The starting design is a nanobody (VHH) that has no reliably predicted position on its target, Group-specific protein from Bacillales. Nothing here is measured: both the structures and the outcomes come from computer prediction.

Target sequence: MQNEEMDNIKIQIQKVMDLVYEKKNQREHKFLDTLLDKLKELSETVNTNSNIDELRKDSKLKGALRAYFDTNLVESYDEPLVIELDKLEVMLQQKTN

Starting nanobody: QVQLVESGGGMVQPGGSLRLSCAASGFTFRIFDMSWVRRAPGKGPEWVSVIEGVRGRASYADSVEGRFTISRDNAKNTLYLQMNSLKPEDTALYYCARNKGPGPTEFDYWGQGTQVTVSS

This is the structural model for those sequences.
Amino acid sequence: MQNEEMDNIKIQIQKVMDLVYEKKNQREHKFLDTLLDKLKELSETVNTNSNIDELRKDSKLKGALRAYFDTNLVESYDEPLVIELDKLEVMLQQKTN
Amino acid sequence: QVQLVESGGGMVQPGGSLRLSCAASGFTFRIFDMSWVRRAPGKGPEWVSVIEGVRGRASYADSVEGRFTISRDNAKNTLYLQMNSLKPEDTALYYCARNKGPGPTEFDYWGQGTQVTVSS
């Protein structure tokens, strides 16, 4: 159902936000500020919009994992932030059936 | 469980070509940078090439640049090395290696290797 899928996206957004806050407690970096702003904006959109197709069409998180890999913040490719951000980006991709 | 299995090695004359494959399983292949590393008889490991997971950019050791091409198929979880214009000095056991992070020198998993022998 679309409501269940939307609920899963909400949960994943919060999980990624928690991990960004954890990383911000350790280091200041402009990427973390930018990512957090995008996640907050996405969270507000999900709370006020029930159209998952519209959400996926113009996601502001497109390329976020790629941008993270361009920073000096990455500790390993299996760290929690990498894993959970990747999951969120996959959830926000258009599906082809 | 991370698993890397190399194949495609063999014996070839100088100037010949071979294509190596590495089947990956047990991890999200498309995220990790992947490398080929070789070990010639009596020598230590030599990094050959890396291809980035997310960015897809490839880099090569000077000794193989222009002759070897690294590629990957993320849908098949497979890493490739096309080796052209092979020389006797390319004779080695070739390993598929998973890069732990963004540096080219830290590997956390290796395969068993596939033998490449270049001789007349």
């Amino acid at each position: 159902m679309q409501n269940e899928e939307m609920d899963n996206i909400k949960i994943q957004i919060q999980k990624v936000m928690d991990l960004v806050y954890e990383k911000k407690n350790q280091r200041e970096h402009k990427f973390l500020d930018t990512l957090l702003d995008k996640l907050k904006e996405l969270s507000e959109t999900v709370n006020t919009n029930s159209n998952i197709d519209e959400l996926r069409k113009d996601s502001k998180l497109k390329g976020a994992l790629r941008a993270y890999f361009d920073t000096n913040l990455v500790e390993s490719y299996d760290e929690p932030l990498v894993i959970e951000l990747d999951k969120l980006e996959v959830m926000l991709q258009q599906k082809t059936n | 469980q991370v698993q890397l299995v190399e194949s495609g090695g063999g014996m070839v004359q100088p100037g010949g070509s071979l294509r190596l494959s590495c089947a990956a399983s047990g991890f999200t292949f498309r995220i990790f940078d992947m490398s080929w590393v070789r070990r010639a008889p009596g020598k230590g490991p030599e990094w050959v090439s890396v291809i980035e997971g997310v960015r897809g950019r490839a880099s090569y050791a000077d000794s193989v640049e222009g002759r070897f091409t690294i590629s990957r198929d993320n849908a098949k979880n497979t890493l490739y090395l096309q080796m052209n214009s092979l020389k006797p000095e390319d004779t080695a056991l070739y390993y598929c290696a998973r890069n732990k992070g963004p540096g080219p020198t830290e590997f956390d998993y290796w395969g068993q290797g596939t033998q490449v022998t270049v001789s007349s």

Residues are numbered sequentially along each chain, not by an antibody scheme. Each variant is made from, and ranked against, the parent sequence, meaning the best design up to that point.

## Variant 1: V54→L

True or false: V54→L, in CDR2, is predicted to outperform the parent sequence in binding the target.

Result: True, and the mutation is carried forward. The nanobody now takes a defined position, with its L54 resting against L65, R66 and F69 on a target helix. Leucine reaches farther than valine, which probably lets it cover this largely nonpolar patch.

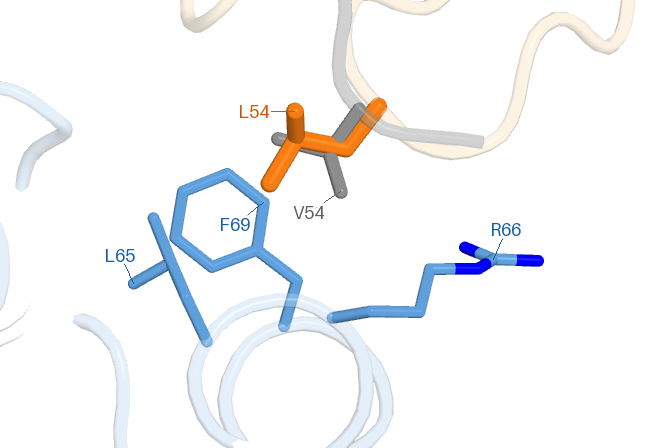
V54→L, with the old side chain in gray, the new one in orange and target residues L65, R66 and F69 in blue. In every panel, a dashed line is a polar contact in that particular model; a bond that most other predictions lack is treated as absent in the text.

## Variant 2: G101→N

What does G101→N, in CDR3, do to the predicted strength of the complex?

Result: It weakens it, so the parent sequence stays. The binder's G101 only grazes target S76 and Y77, yet with asparagine the nanobody's placement becomes uncertain. Those light contacts do not explain the loss, which may depend on the surrounding binder residues.

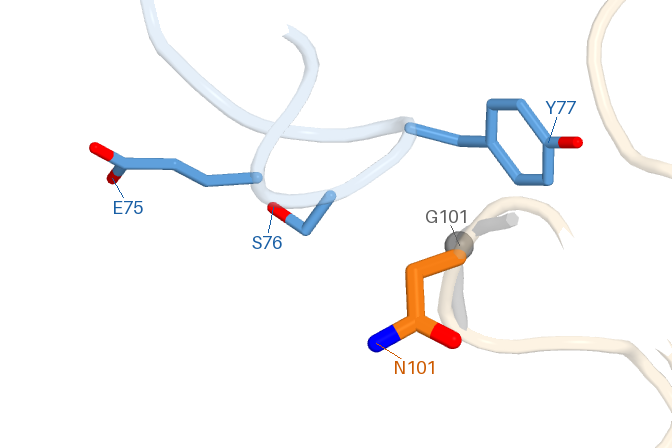
G101→N beside target E75, S76 and Y77.

## Variant 3: D33→N/K100→D

Does D33→N/K100→D affect how the nanobody is predicted to bind?

Result: It seems to: modelled binding weakens greatly, and both mutations are dropped. In the parent sequence, D33 of CDR1 touches and hydrogen-bonds to target Y77, while K100 of CDR3 lies against target S76 and pairs backbone to backbone with Y77. The variant has no dependable pose. Altering two charges beside one target loop may be responsible, but the effects cannot be separated.

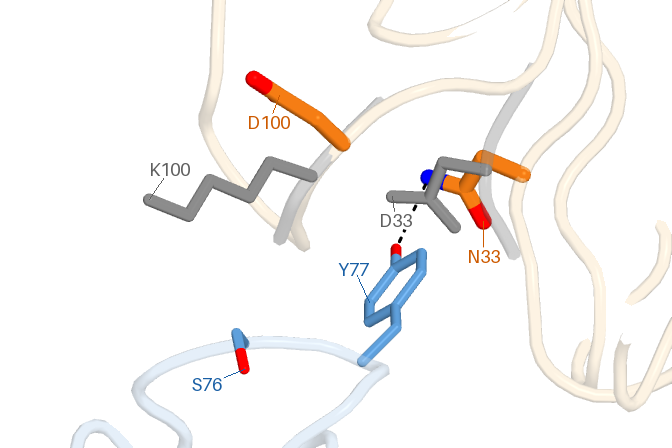
D33→N/K100→D with target S76 and Y77.

## Variant 4: F32→K/N99→S

True or false: F32→K/N99→S is expected to bind better than the parent sequence.

Result: False, it ranks far lower and is set aside. F32 of CDR1 leans on target Y77, which N99 of CDR3 only brushes, and after the mutations no clear binding position emerges. Lysine is plausibly a poor substitute for a ring beside tyrosine, though neither mutation is tested alone.

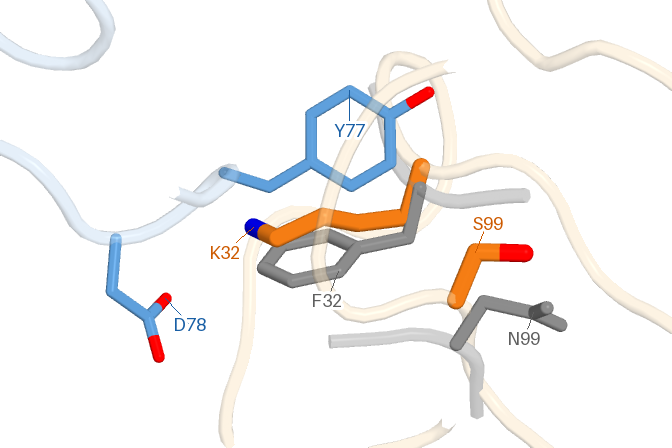
F32→K/N99→S near target Y77 and D78.

## Variant 5: I31→Y

What does I31→Y, in CDR1, do to the computed strength of the complex?

Result: It weakens it sharply, and isoleucine stays. The binder's I31 sits among target F69, Y77 and D86, whereas the tyrosine variant cannot be placed with confidence. A long, rigid ring may be too large for this space between the target's helices and loop.

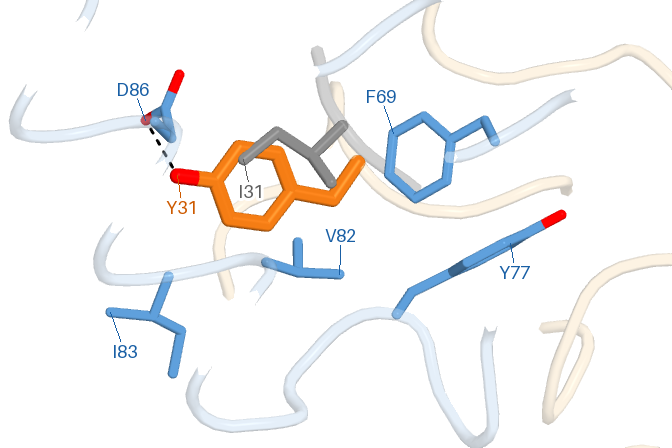
I31→Y among target F69, Y77, V82, I83 and D86.

## Variant 6: G103→R

Does G103→R, in CDR3, affect predicted binding?

Result: It seems to: predicted binding improves greatly, and this becomes the parent sequence. Neither glycine nor arginine holds a consistent contact with the target here, so the contacts leave the gain unexplained. Arginine might restrict the flexibility of CDR3 or complement nearby acidic target residues such as E75, but both ideas are conjecture.

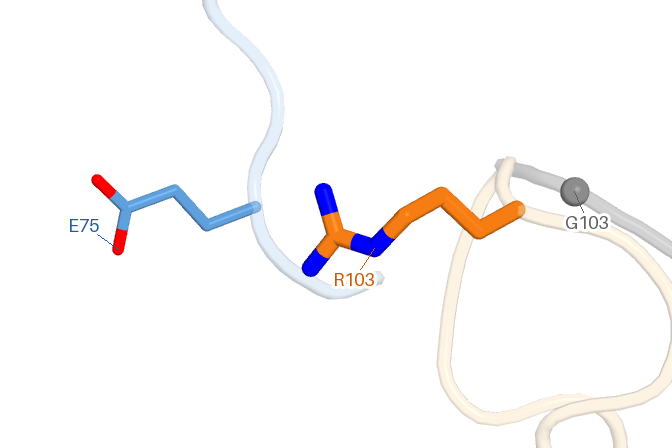
G103→R with target E75.

## Variant 7: I31→Y/F32→W

True or false: I31→Y/F32→W would beat the parent sequence in modelled binding.

Result: False, it falls far short and is discarded. In CDR1 of the parent sequence, I31 meets target L65 and D86, and F32 meets target Y77 and D78. Enlarging both leaves the nanobody without a settled position, perhaps through crowding. Since I31→Y alone does similar damage in an earlier parent sequence, this says little about tryptophan.

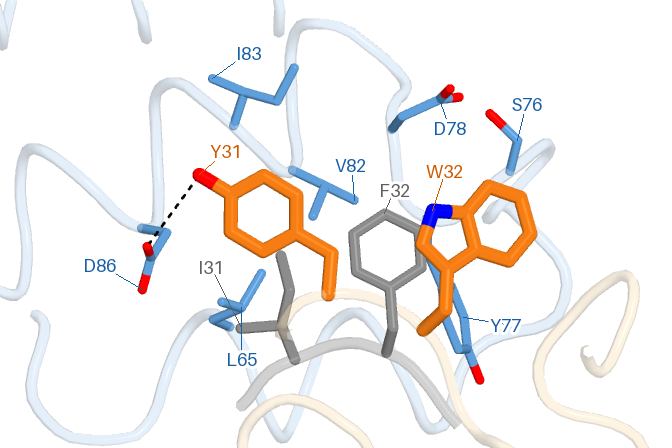
I31→Y/F32→W with target residues including L65, Y77, D78 and D86.

## Variant 8: L54→G

What does L54→G do to the predicted strength of the complex?

Result: It weakens it greatly, so leucine is retained. L54 of CDR2 covers target L65, R66 and F69, while glycine makes no lasting contact. Together with the valine comparison, this suggests that the position needs a nonpolar side chain long enough to reach the helix and shield its surface from water.

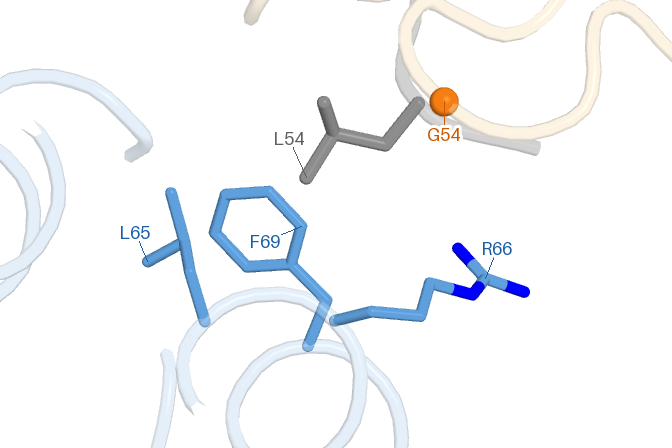
L54→G opposite target L65, R66 and F69.

## Variant 9: P102→K

Does P102→K, in CDR3, change how the nanobody is expected to bind?

Result: It seems to: computed binding is much weaker, and proline stays. The binder's P102 nestles against target V74 and Y77. Lysine touches target F69 and Y77 and hydrogen-bonds to the backbone of F69 and T71, but gives up V74. The new bonds apparently do not make up for proline's compact shape and constrained backbone.

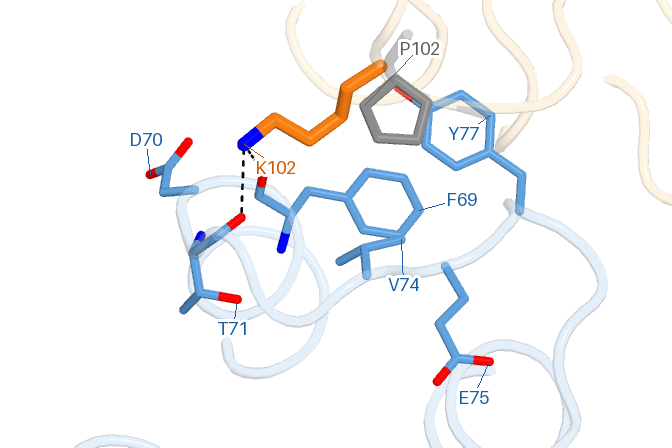
P102→K with target residues including F69, T71, V74 and Y77.

## Variant 10: D33→A/G101→N

True or false: D33→A/G101→N is predicted to bind more strongly than the parent sequence.

Result: True, and both mutations are carried forward. A33 in CDR1 loses aspartate's hydrogen bond to target Y77 but still lies against that residue. N101 in CDR3 replaces glycine's glancing contacts with a hydrogen bond to the backbone of target E75. Nearby, binder P102 gains contact with target F69, and binder R103 bonds to the backbone of target V74.

G101→N alone ranks lower in variant 2, so its effect appears to depend on context. The difference could come from A33, from the R103 acquired since, or from both, and neither new mutation can claim the gain alone.

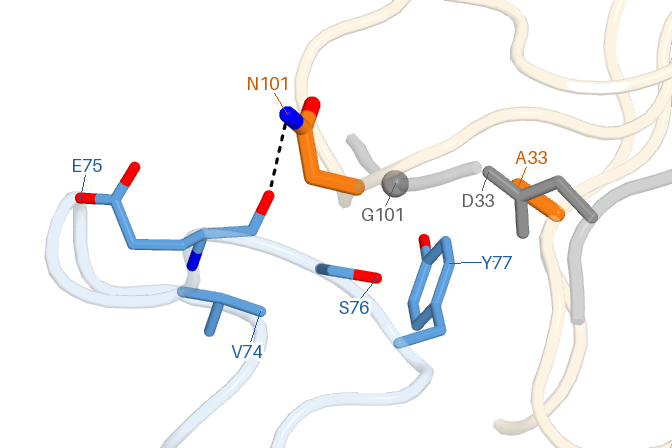
D33→A/G101→N alongside target V74, E75, S76 and Y77.

## Variant 11: F32→M/R55→K

What does F32→M/R55→K do to the modelled strength of the complex?

Result: It weakens it, and neither mutation is kept. M32 in CDR1 retains contact with target Y77 but loses D78, although binder A33 gains a backbone hydrogen bond to Y77. In CDR2, R55 forms a salt bridge with target D70 and lies against target R66 despite their shared positive charge; lysine sustains neither contact. Either mutation could account for the decline.

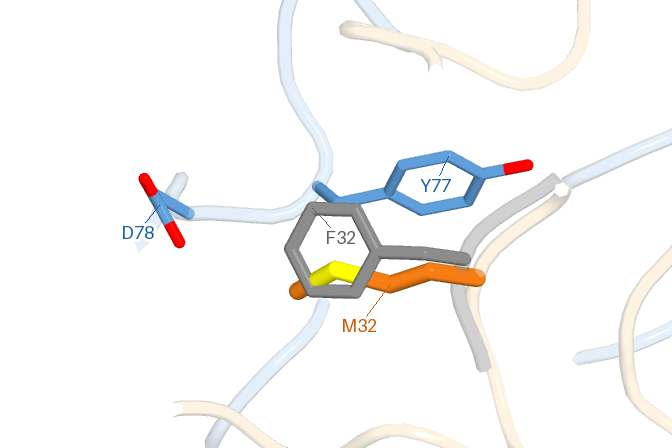
F32→M beside target Y77 and D78.

## Variant 12: A33→I

Does A33→I, in CDR1, affect computed binding?

Result: It seems to: predicted binding drops steeply, so alanine remains. Both side chains touch target Y77, but with isoleucine the neighboring binder residue F32 loses target D78. The bulkier, branched side chain probably disturbs the way CDR1 settles on the target loop.

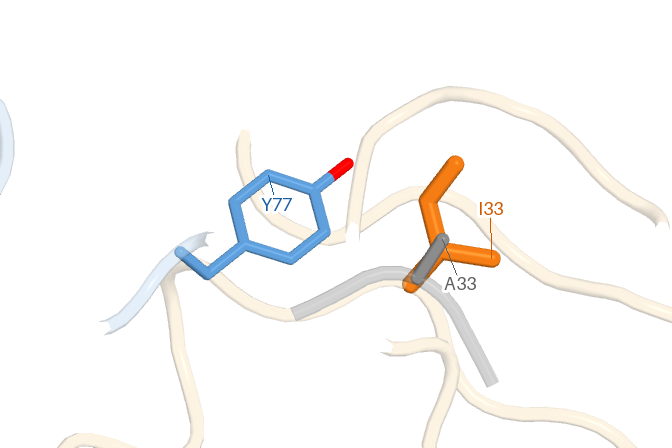
A33→I next to target Y77.

## Variant 13: P102→I

True or false: P102→I would outperform the parent sequence in predicted binding.

Result: False, it underperforms by a wide margin and is dropped. Proline in CDR3 now contacts target F69, V74 and Y77, while isoleucine keeps only Y77. The losses spread: binder L54 leaves target R66, binder K100 leaves target S76, and binder N101 loses its bond to target E75. This suggests that proline helps position the wider interface.

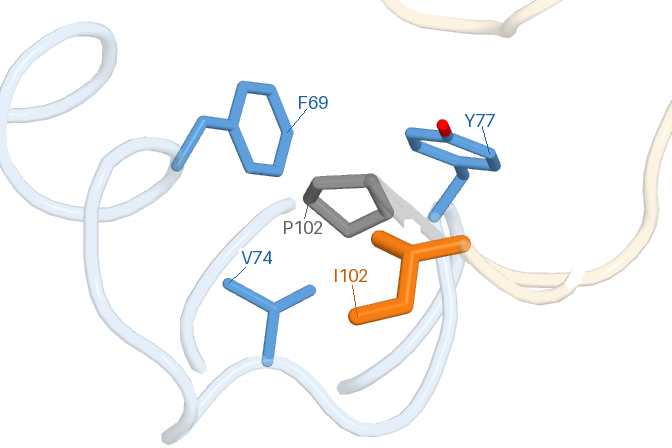
P102→I with target F69, V74 and Y77.

## Variant 14: P102→A

What does P102→A do to the expected strength of the complex?

Result: It weakens it severely, and the parent sequence stands. Alanine scarcely reaches target Y77 and misses F69 and V74, while binder R103 loses its bond to the V74 backbone. A small side chain alone seems insufficient, probably because alanine offers less surface than proline and leaves CDR3 freer to move.

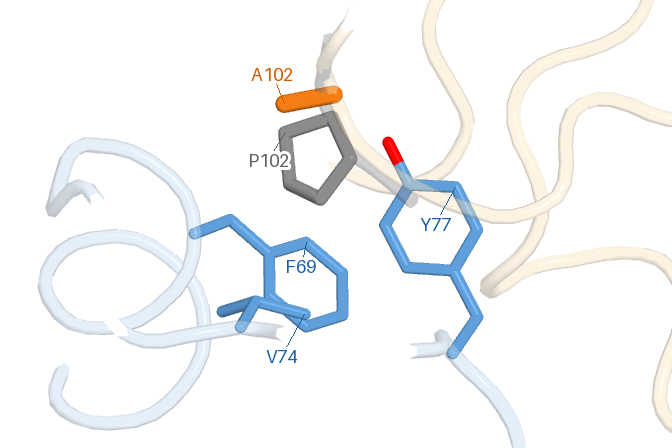
P102→A facing target F69, V74 and Y77.

## Variant 15: P102→L

Does P102→L make a difference to modelled binding?

Result: It seems to: the complex is predicted to be far weaker, and leucine is not adopted. It preserves contact with target V74 and Y77 but not F69. Binder L54 and R55 both stop resting on target R66, and binder R98 loses its salt bridge with target D78. Accommodating leucine may shift the nanobody enough to loosen other contacts.

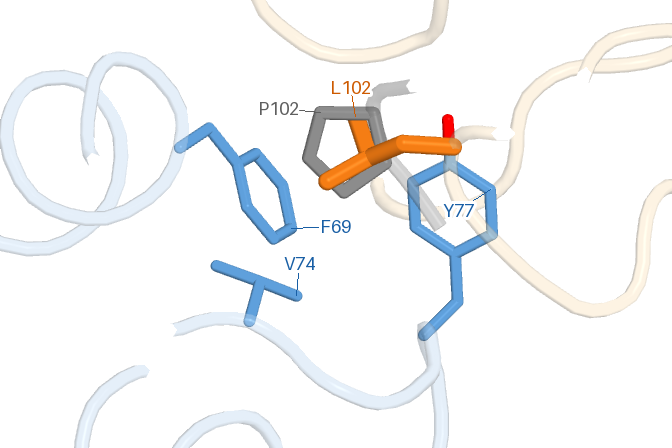
P102→L near target F69, V74 and Y77.

## Variant 16: F32→M

True or false: F32→M on its own is predicted to improve on the parent sequence.

Result: False, it ranks lower, and phenylalanine stays. Methionine again touches target Y77 without D78. Binder A33 trades its packing against Y77 for a backbone hydrogen bond, and binder N101 gains contact with target V74, but the flat aromatic ring appears to fit better. F32→M could therefore explain variant 11 by itself, leaving the cost of R55→K uncertain.

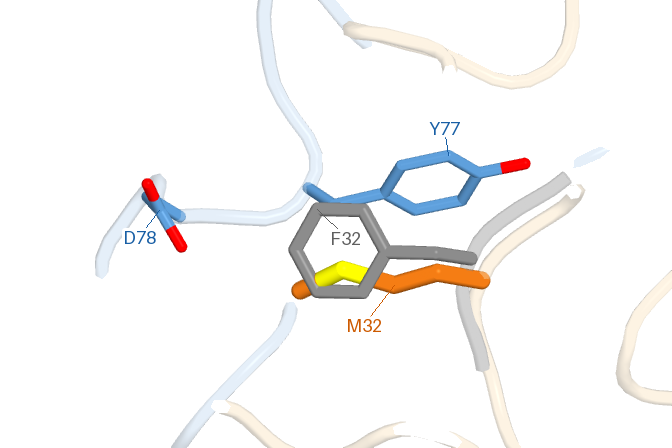
F32→M with target Y77 and D78.

## Variant 17: R55→N/P102→Y

What does R55→N/P102→Y do to the predicted strength of the complex?

Result: It weakens it greatly, and both mutations are set aside. N55 in CDR2 only skims target R66 and D70, with no salt bridge. Y102 in CDR3 meets target N72 in place of F69, V74 and Y77. Binder K100 also loses target S76, and binder R103 its bond to target V74. A poor fit for tyrosine would match the other proline replacements, but its share is not isolated.

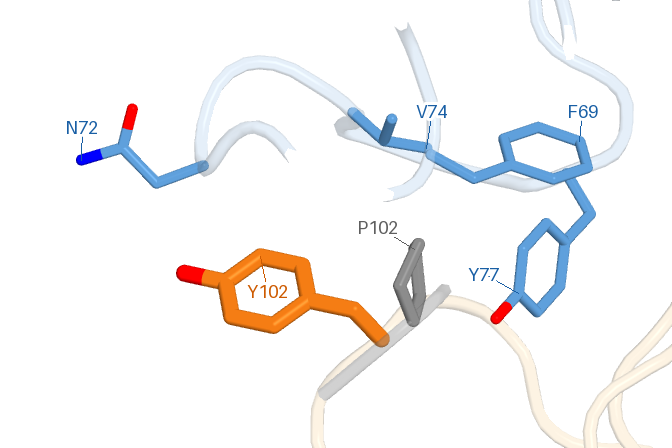
P102→Y among target F69, N72, V74 and Y77.

## Variant 18: P102→V

Does P102→V affect how the nanobody is predicted to bind?

Result: It seems to: modelled binding is much weaker, so proline is kept. Valine touches target V74, E75 and Y77 and pairs backbone to backbone with E75, while binder N99 gains Y77. However, valine misses target F69, and binder L54, R98 and K100 lose target R66, D78 and S76, respectively. Even a similarly sized residue apparently cannot reproduce the geometry of proline's ring.

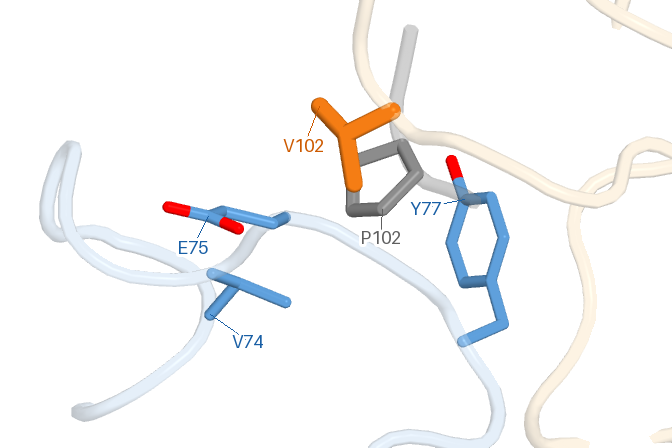
P102→V with target V74, E75 and Y77, the old binder superimposed on the new pose.

## The best design and what the target favors

The best design is variant 10, which carries D33→A/V54→L/G101→N/G103→R. It ranks far above the start and has a confidently predicted interface.

Final sequence: QVQLVESGGGMVQPGGSLRLSCAASGFTFRIFAMSWVRRAPGKGPEWVSVIEGLRGRASYADSVEGRFTISRDNAKNTLYLQMNSLKPEDTALYYCARNKNPRPTEFDYWGQGTQVTVSS

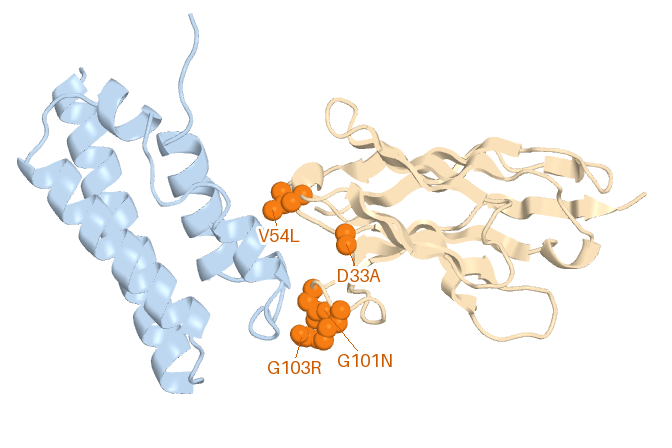
The whole final complex, with the target in pale blue, the binder in pale orange and side chains that differ from the start as orange spheres.

On the target helix bearing L65, R66 and F69, the predictions favor a nonpolar side chain with reach at binder position 54, where leucine beats valine and glycine. Around target Y77, they favor aromatic F32, small A33 and especially rigid P102 in the binder. That proline spans helix and loop, and every replacement tried ranks far lower.

Polar contacts surround this core. Binder K100, N101 and R103 hydrogen-bond to the target backbone at Y77, E75 and V74, respectively. Arginine is strongly preferred to glycine at 103, whereas N101 is favored only in the company of A33 and R103. Binder R30, R55 and R98 form salt bridges with target D86, D70 and D78, suggesting that positive side chains suit this surface, though none of the three is tested alone. Like charges remain close where binder R55 meets target R66 and binder D108 approaches target D78.

The predictions argue against tyrosine at binder position 31, methionine at 32, branched bulk at 33, a shorter side chain at 54 and replacing proline at 102. They favor preserving the close fit around target F69 and Y77, even when a substitution offers additional hydrogen bonds.